# Fitting a nanobody to a RusA-like resolvase

How can a binder cover exposed aromatic rings while accommodating the charged groups beside them? That is the problem at this site on a RusA-like resolvase, where strands carrying phenylalanine, histidine and aspartate are flanked by helical and loop residues.

Target sequence: MEIDFFVPGLAAPQGSKNSYTIRNKAGKVVGVNIVEQNSKTLRPWRADVKVFAQKAMQERGQQICDDAIYLHCDFVMKRPSGTPKTRRTPPAVKKPDLDKLIRAIGDALKGTVYTEDSRIVEIRATKRIAEIGETPGVFIHVGVTDDDRVA

Starting nanobody: QLQLQESGPGLVKPSETLSLTCTVSGGSISSIGHIYGWIRQPPGKGLEWIGHINSSGNTYYNPSLENRVTISVDTSKNQFSLKLSSVTAADTAVYYCARYDFLNMPPGGFGVRGQGTLVTVSS

A model of the two together, with the target as the first chain:
Amino acid sequence: MEIDFFVPGLAAPQGSKNSYTIRNKAGKVVGVNIVEQNSKTLRPWRADVKVFAQKAMQERGQQICDDAIYLHCDFVMKRPSGTPKTRRTPPAVKKPDLDKLIRAIGDALKGTVYTEDSRIVEIRATKRIAEIGETPGVFIHVGVTDDDRVA
Amino acid sequence: QLQLQESGPGLVKPSETLSLTCTVSGGSISSIGHIYGWIRQPPGKGLEWIGHINSSGNTYYNPSLENRVTISVDTSKNQFSLKLSSVTAADTAVYYCARYDFLNMPPGGFGVRGQGTLVTVSS
């Protein structure tokens, strides 16, 4: 199994949580609800990632597997309107955090590319600002590792 | 090592089609996990992304160019190409072909690039 694809869109981070209390009619605390802080942007983003992954698997005739997996991502962040156009694009040093962007991808590919996240043995990822005219999104390359490292 | 080399005319007349070829050596263009594309730099401006093609033949183009641009692959020659139709003086730039490299991401998004070729649009 090995696929590559690009998912256009504004990559959303995963792993930021909010909590709030649940009260009964008498005002007594009966529980705590924990929710994803960015759920309105994260859920559609993960859905898109999954759709593009499903298409890539189908186009390559690949089947979901339990083998050891490598995951490579390059996140292309939206180019801020004030970014200089004269020379080098600056590094993407603002939020969202790269590790939280990776978490969203890892979760979105589960059940389509691999059965569980524990199968991932290698992650390589970068985050950068889009070049002029470049579509924001993520480049994904995922596949089965060799039993040993390639010499 | 993997190497990329641009080739094509350095001078193109307005309204004609700019056509460039990138020859890949030291690796197969048809290998899964490889994405190839084109970037350009107009005089005095930053890098502009043109588009890319993946191993399945899927293409993504800069929205400002998408109705004039075609990127295609010739696996028998280990080459990929750029065609940009209806050119104007605004299309004068240094054009680079490139391959995606997850380990080293320089400006322009693709890690391994050709040396670049100047294409001038002039009557």
């Amino acid at each position: 199994m090995e696929i590559d694809f690009f998912v256009p869109g504004l990559a959303a981070p995963q792993g930021s949580k909010n909590s709030y209390t649940i009260r009964n009619k008498a005002g007594k605390v009966v529980g705590v609800n924990i929710v994803e802080q960015n759920s309105k942007t994260l859920r559609p983003w993960r859905a898109d990632v999954k759709v593009f992954a499903q298409k890539a698997m189908q186009e390559r005739g690949q089947q979901i597997c339990d083998d050891a997996i490598y995951l490579h991502c390059d996140f292309v962040m939206k180019r801020p309107s004030g970014t200089p156009k004269t020379r080098r694009t600056p590094p993407a040093v603002k939020k969202p955090d790269l590790d939280k962007l990776i978490r969203a991808i890892g979760d979105a590919l589960k059940g389509t590319v691999y059965t569980e996240d524990s199968r991932i043995v290698e992650i390589r990822a970068t985050k950068r600002i889009a070049e002029i005219g470049e579509t924001p999104g993520v480049f994904i390359h995922v596949g089965v590792t060799d039993d040993d490292r390639v010499a | 090592q993997l190497q990329l080399q641009e080739s094509g005319p350095g001078l193109v007349k307005p309204s004609e089609t700019l056509s460039l070829t990138c020859t890949v050596s030291g690796g197969s263009i048809s290998s899964i996990g490889h994405i190839y594309g084109w970037i350009r730099q107009p005089p005095g401006k930053g890098l502009e992304w043109i588009g890319h093609i993946n191993s399945s033949g899927n293409t993504y183009y800069n929205p400002s160019l998408e109705n004039r641009v075609t990127i295609s692959v010739d696996t028998s020659k280990n080459q990929f190409s750029l065609k940009l139709s209806s050119v104007t003086a605004a299309d004068t730039a240094v054009y680079y072909c490139a391959r995606y490299d997850f380990l080293n991401m320089p400006p322009g998004g693709f890690g391994v690039r050709g040396q670049g070729t100047l294409v001038t649009v002039s009557s």

Every structure here, like every gain, loss or tie in binding, is a computational estimate rather than a measurement. Numbering runs sequentially along each chain and follows no antibody scheme. Each mutant is made from the running best, initially the starting nanobody, and compared with it.

## CDR3 against the strands and nearby loops

The binder's Gly109 only grazes the target's Asp74 and Arg128. Does G109E improve predicted binding, or is it a liability? It's a serious liability. The mutant has no reliable pose, but a carboxylate may be costly to draw out of water here.

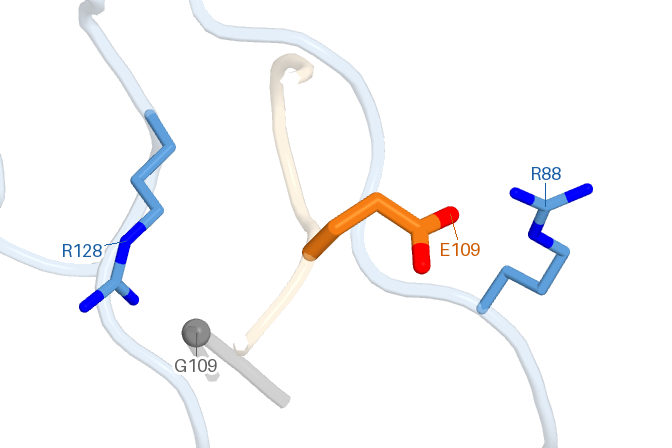
G109E laid onto the earlier pose near target Arg88 and Arg128, with the old side chain gray, the new one orange and target residues blue. These views use one predicted model apiece and draw its polar contacts as dashes; the text counts only contacts that most of the models share.

The binder's Phe102 rests against target His72, Cys73, Phe139 and His141. Can you tell whether F102Y improves or worsens modelled binding? It worsens it greatly, leaving the pose uncertain. Tyrosine adds only a hydroxyl, which suggests that this spot lacks either room or a partner for one.

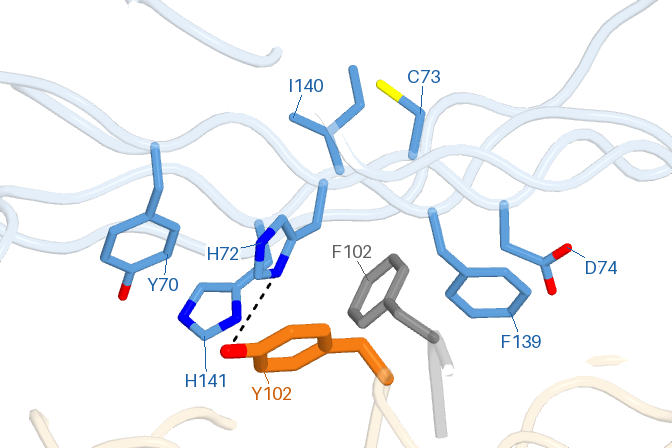
F102Y among target residues including His72, Cys73, Phe139 and His141.

The binder's Pro107 brushes target Arg88 and Glu131. What's the predicted effect of P107D on binding? Negative. The new contacts cannot be assigned with confidence. Proline may hold the loop in shape, or the target's Glu131 may repel the aspartate.

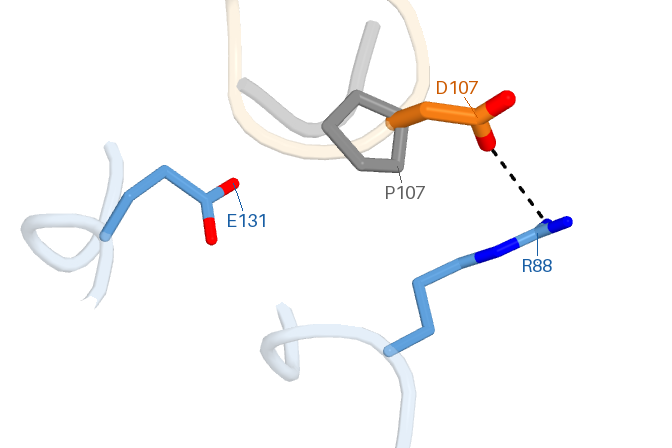
P107D beside target Arg88 and Glu131.

Does G109Q, replacing the glycine that skims target Asp74 and Arg128, improve computed binding, or is it a liability? It's a major liability, and no dependable pose emerges. Glutamine is uncharged, so negative charge alone cannot explain the trouble at this position.

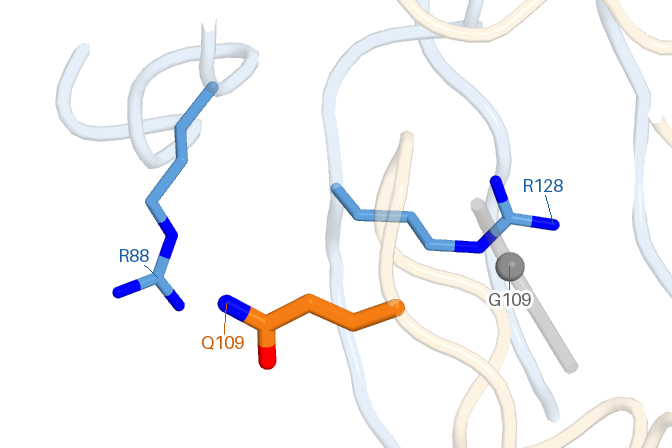
G109Q laid onto the earlier pose near target Arg88 and Arg128.

## CDR1, CDR2 and the flanks of CDR3

In CDR1, Ile32 lies against target Glu2, Ile3 and Arg60. Can you tell whether I32W improves or worsens predicted binding? Neither; it looks neutral and is not kept. Tryptophan retains those neighbors and reaches target Asp4. Elsewhere, the binder's Leu103 gains a backbone hydrogen bond to target Arg124, while its Tyr100 leaves target Phe139, so gains and losses may cancel.

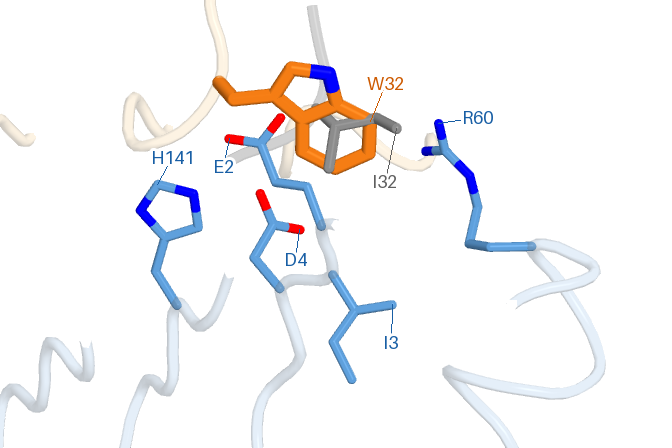
I32W with target Glu2, Ile3, Asp4, Arg60 and His141.

What's the computed effect on binding of G109W, where glycine scarcely meets target Asp74 and Arg128? Neutral, so glycine stays. Tryptophan hydrogen-bonds to target Glu134 and leans on Phe139. The binder's Pro107 and Phe110 gain packing, but its Ser55 loses target Asp4 and its Phe102 loses target His72. Bulk evidently can fit here, perhaps when a ring repays the rearrangement with contacts.

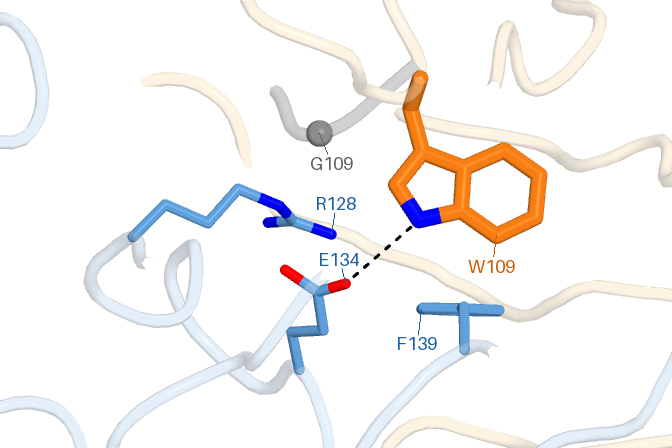
G109W with target Arg128, Glu134 and Phe139.

In CDR2, Ser55 hydrogen-bonds to target Asp4. In CDR3, Tyr100 hydrogen-bonds to target Asp74 and sits against both it and Phe139. Do S55K and Y100I together improve modelled binding, or are they a liability? They're a liability, with no trustworthy pose. Both hydrogen-bonding hydroxyls disappear, and either edit could be responsible.

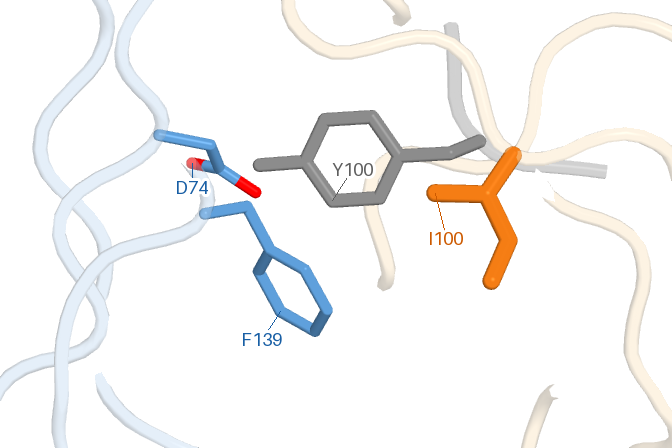
Y100I beside target Asp74 and Phe139.

Can you tell whether G109D, at the glycine lightly touching target Asp74 and Arg128, improves or worsens expected binding? It worsens it sharply. The pose is unresolved, but the pattern suggests that acids and amides here give up water without adequate compensation.

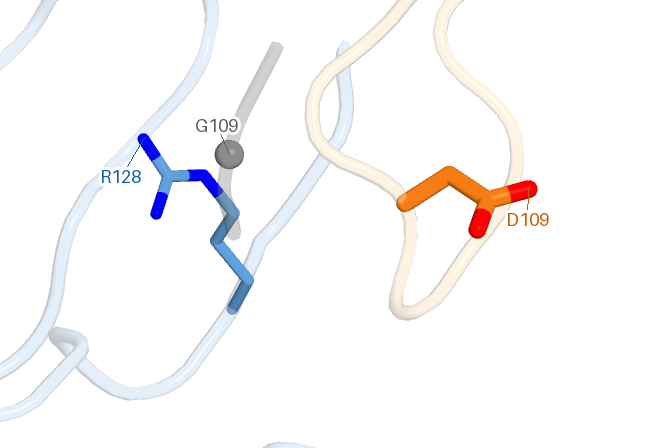
G109D laid onto the earlier pose near target Arg128.

The binder's Ile32 meets target Glu2, Ile3 and Arg60, and its Tyr100 engages target Asp74 and Phe139. What's the predicted effect on binding of I32H with Y100I? Negative, and the new contacts are uncertain. Both mutants containing Y100I fall behind, which casts suspicion on losing that ring, although neither isolates the edit.

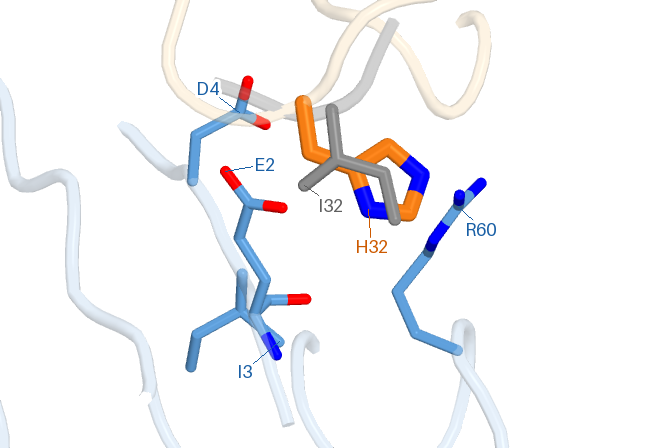
I32H laid onto the earlier pose near target Glu2, Ile3, Asp4 and Arg60.

## CDR3 and CDR2 across the strand face

In CDR3, Leu103 presses against target Arg124. Does L103R improve predicted binding, or is it a liability? It improves binding, and this mutant becomes the running best. The new arginine hardly touches Arg124, so the contacts do not explain the gain.

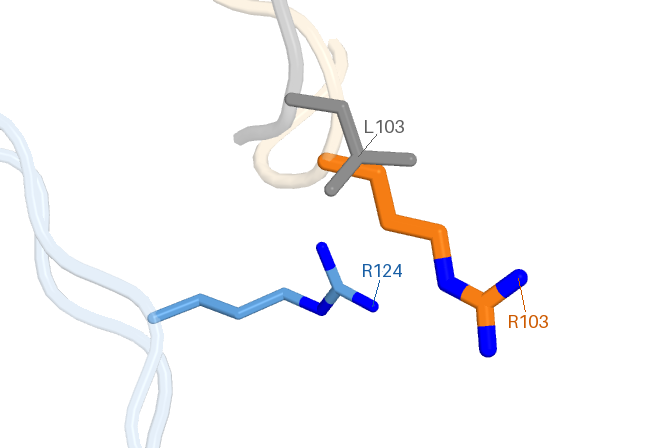
L103R beside target Arg124.

In this running best, the binder's Tyr100 rests on target Phe139. Can you tell whether Y100G improves or worsens computed binding? It worsens it. Glycine makes no lasting contact with the target, and removing the ring probably sacrifices packing and loosens the loop.

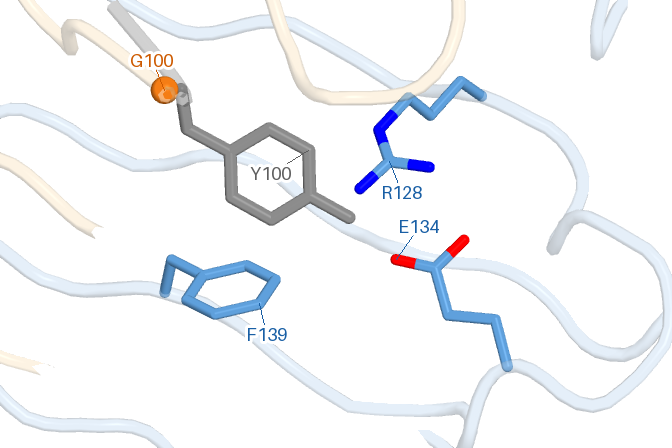
Y100G with target Arg128, Glu134 and Phe139.

In CDR2, Asn58 just reaches the target's helical Glu59, while the binder's Phe102 covers target His72, Phe139 and His141. What's the modelled effect on binding of N58H with F102Y? Strongly negative. His58 nestles against Glu59 and hydrogen-bonds to it, and Tyr102 contacts target Asp4, Phe139, Ile140 and His141. These contacts do not explain the drop, but F102Y is the likelier cause, given its result alone.

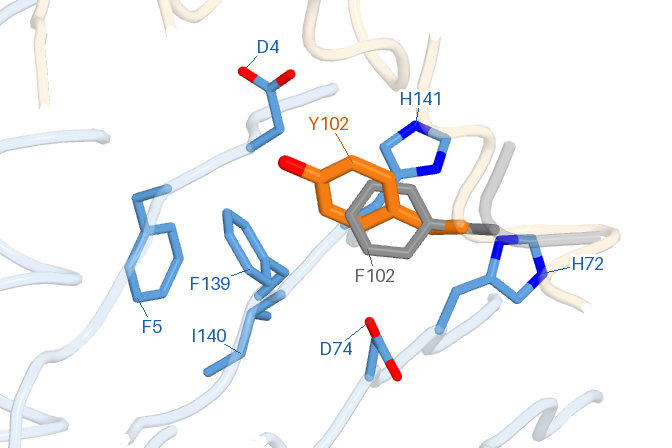
F102Y among target residues including Asp4, His72, Phe139, Ile140 and His141.

In CDR2, Ser56 hydrogen-bonds to target Arg60, and the binder's Tyr100 still lies on target Phe139. Do S56V and Y100H improve predicted binding, or are they a liability? They improve it, and both join L103R in the running best. Val56 packs against Arg60, while His100 touches Phe139 and both packs against and hydrogen-bonds to target Asp74. The binder's Ser55 loses its bond to target Asp4. A compact polar ring plausibly suits an acid beside an aromatic, but neither edit can claim the gain alone.

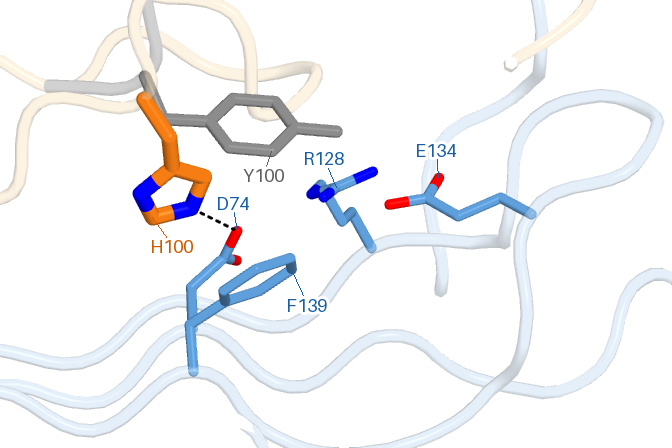
Y100H with target Asp74, Arg128, Glu134 and Phe139.

In CDR2, His52 sits against target Phe139, while the binder's Gly109 grazes target Asp74 and Arg128. Can you tell whether H52W with G109D improves or worsens expected binding? It worsens it. Trp52 spans target Phe6 and Phe139, but Asp109 only brushes target Arg88 and Glu131. The binder's His100 loses its packing against Asp74, and its Phe102 trades target His72 for Asp4. A poorly partnered aspartate is the likely burden, leaving the tryptophan's own effect unknown.

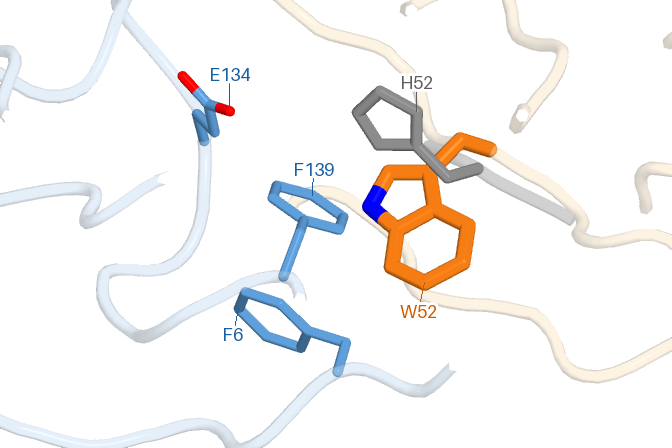
H52W with target Phe6, Glu134 and Phe139.

The binder's Phe102 now contacts target His72, Phe139, Ile140 and His141, with a backbone hydrogen bond to Arg124. What's the predicted effect of F102L on binding? Positive, so the edit enters the running best. Leucine stays against Phe139 and His141 and makes a backbone hydrogen bond to His72. The binder's Arg103 gains a salt bridge to target Glu2 and packing against His141, while its Asn54 hydrogen-bonds to target Asp4. A smaller nonpolar side chain may let the surrounding loops settle more closely.

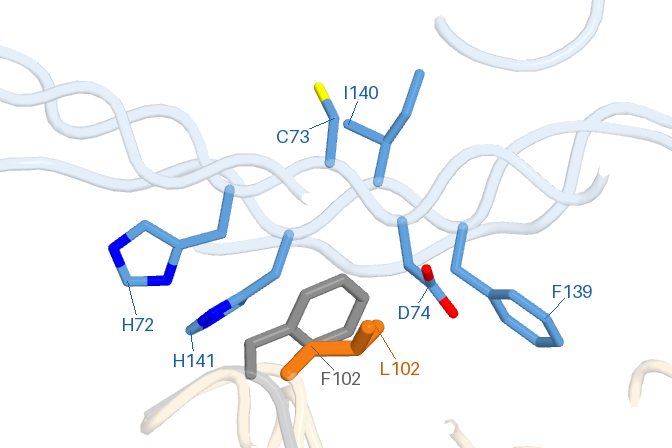
F102L among target residues including His72, Phe139, Ile140 and His141.

## The CDR1 rim

The binder's His34 makes only glancing contact with target Asp4. Does H34D improve computed binding, or is it a liability? Neither; it's neutral, and histidine stays. Aspartate is just as marginal a neighbor of Asp4, probably too peripheral for its charge to matter.

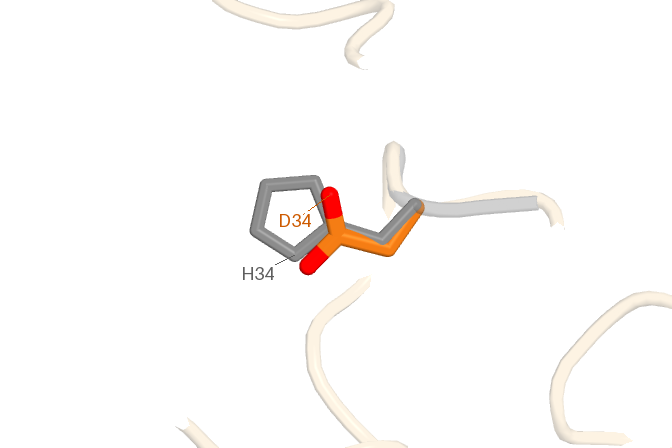
H34D, with no target residue close enough to be drawn.

## The whole interface

The overall best design carries S56V, Y100H, F102L and L103R. It is predicted to bind far better than the start, with a confidently modelled interface.

Its sequence: QLQLQESGPGLVKPSETLSLTCTVSGGSISSIGHIYGWIRQPPGKGLEWIGHINSVGNTYYNPSLENRVTISVDTSKNQFSLKLSSVTAADTAVYYCARHDLRNMPPGGFGVRGQGTLVTVSS

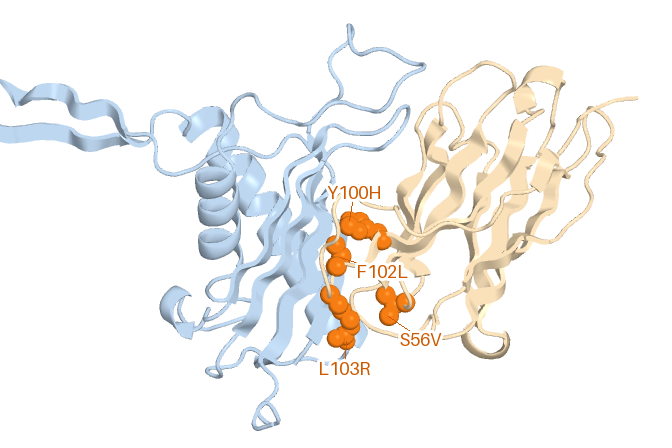
The final complex, with the target pale blue, the binder pale orange and side chains that differ from the start as orange spheres.

The predictions favor a binder that surrounds the target's Phe139, here with Ile35, His52, His100, Leu102 and Phe110. In CDR3 they favor a hydrogen-bonding ring at 100 facing target Asp74, a modest nonpolar side chain at 102, and arginine at 103 within reach of target Glu2. Valine at 56, against target Arg60, is supported only in company with histidine at 100.

Unedited binder positions complete the modelled interface. Met105 spreads over the strands around target Asp74 and Thr126, Tyr60 covers target Phe6 and Pro8, and framework Trp49 pairs its backbone with target Ile132. Small polar side chains at 54, 55 and 58 hydrogen-bond to target Asp4, Arg60 and Glu59, respectively.

On the binder, tryptophan at 32 or 109 and aspartate at 34 are tolerated without predicted benefit. The predictions argue against glutamate, glutamine or aspartate at 109, aspartate at 107, tyrosine at 102, and removing the ring at 100.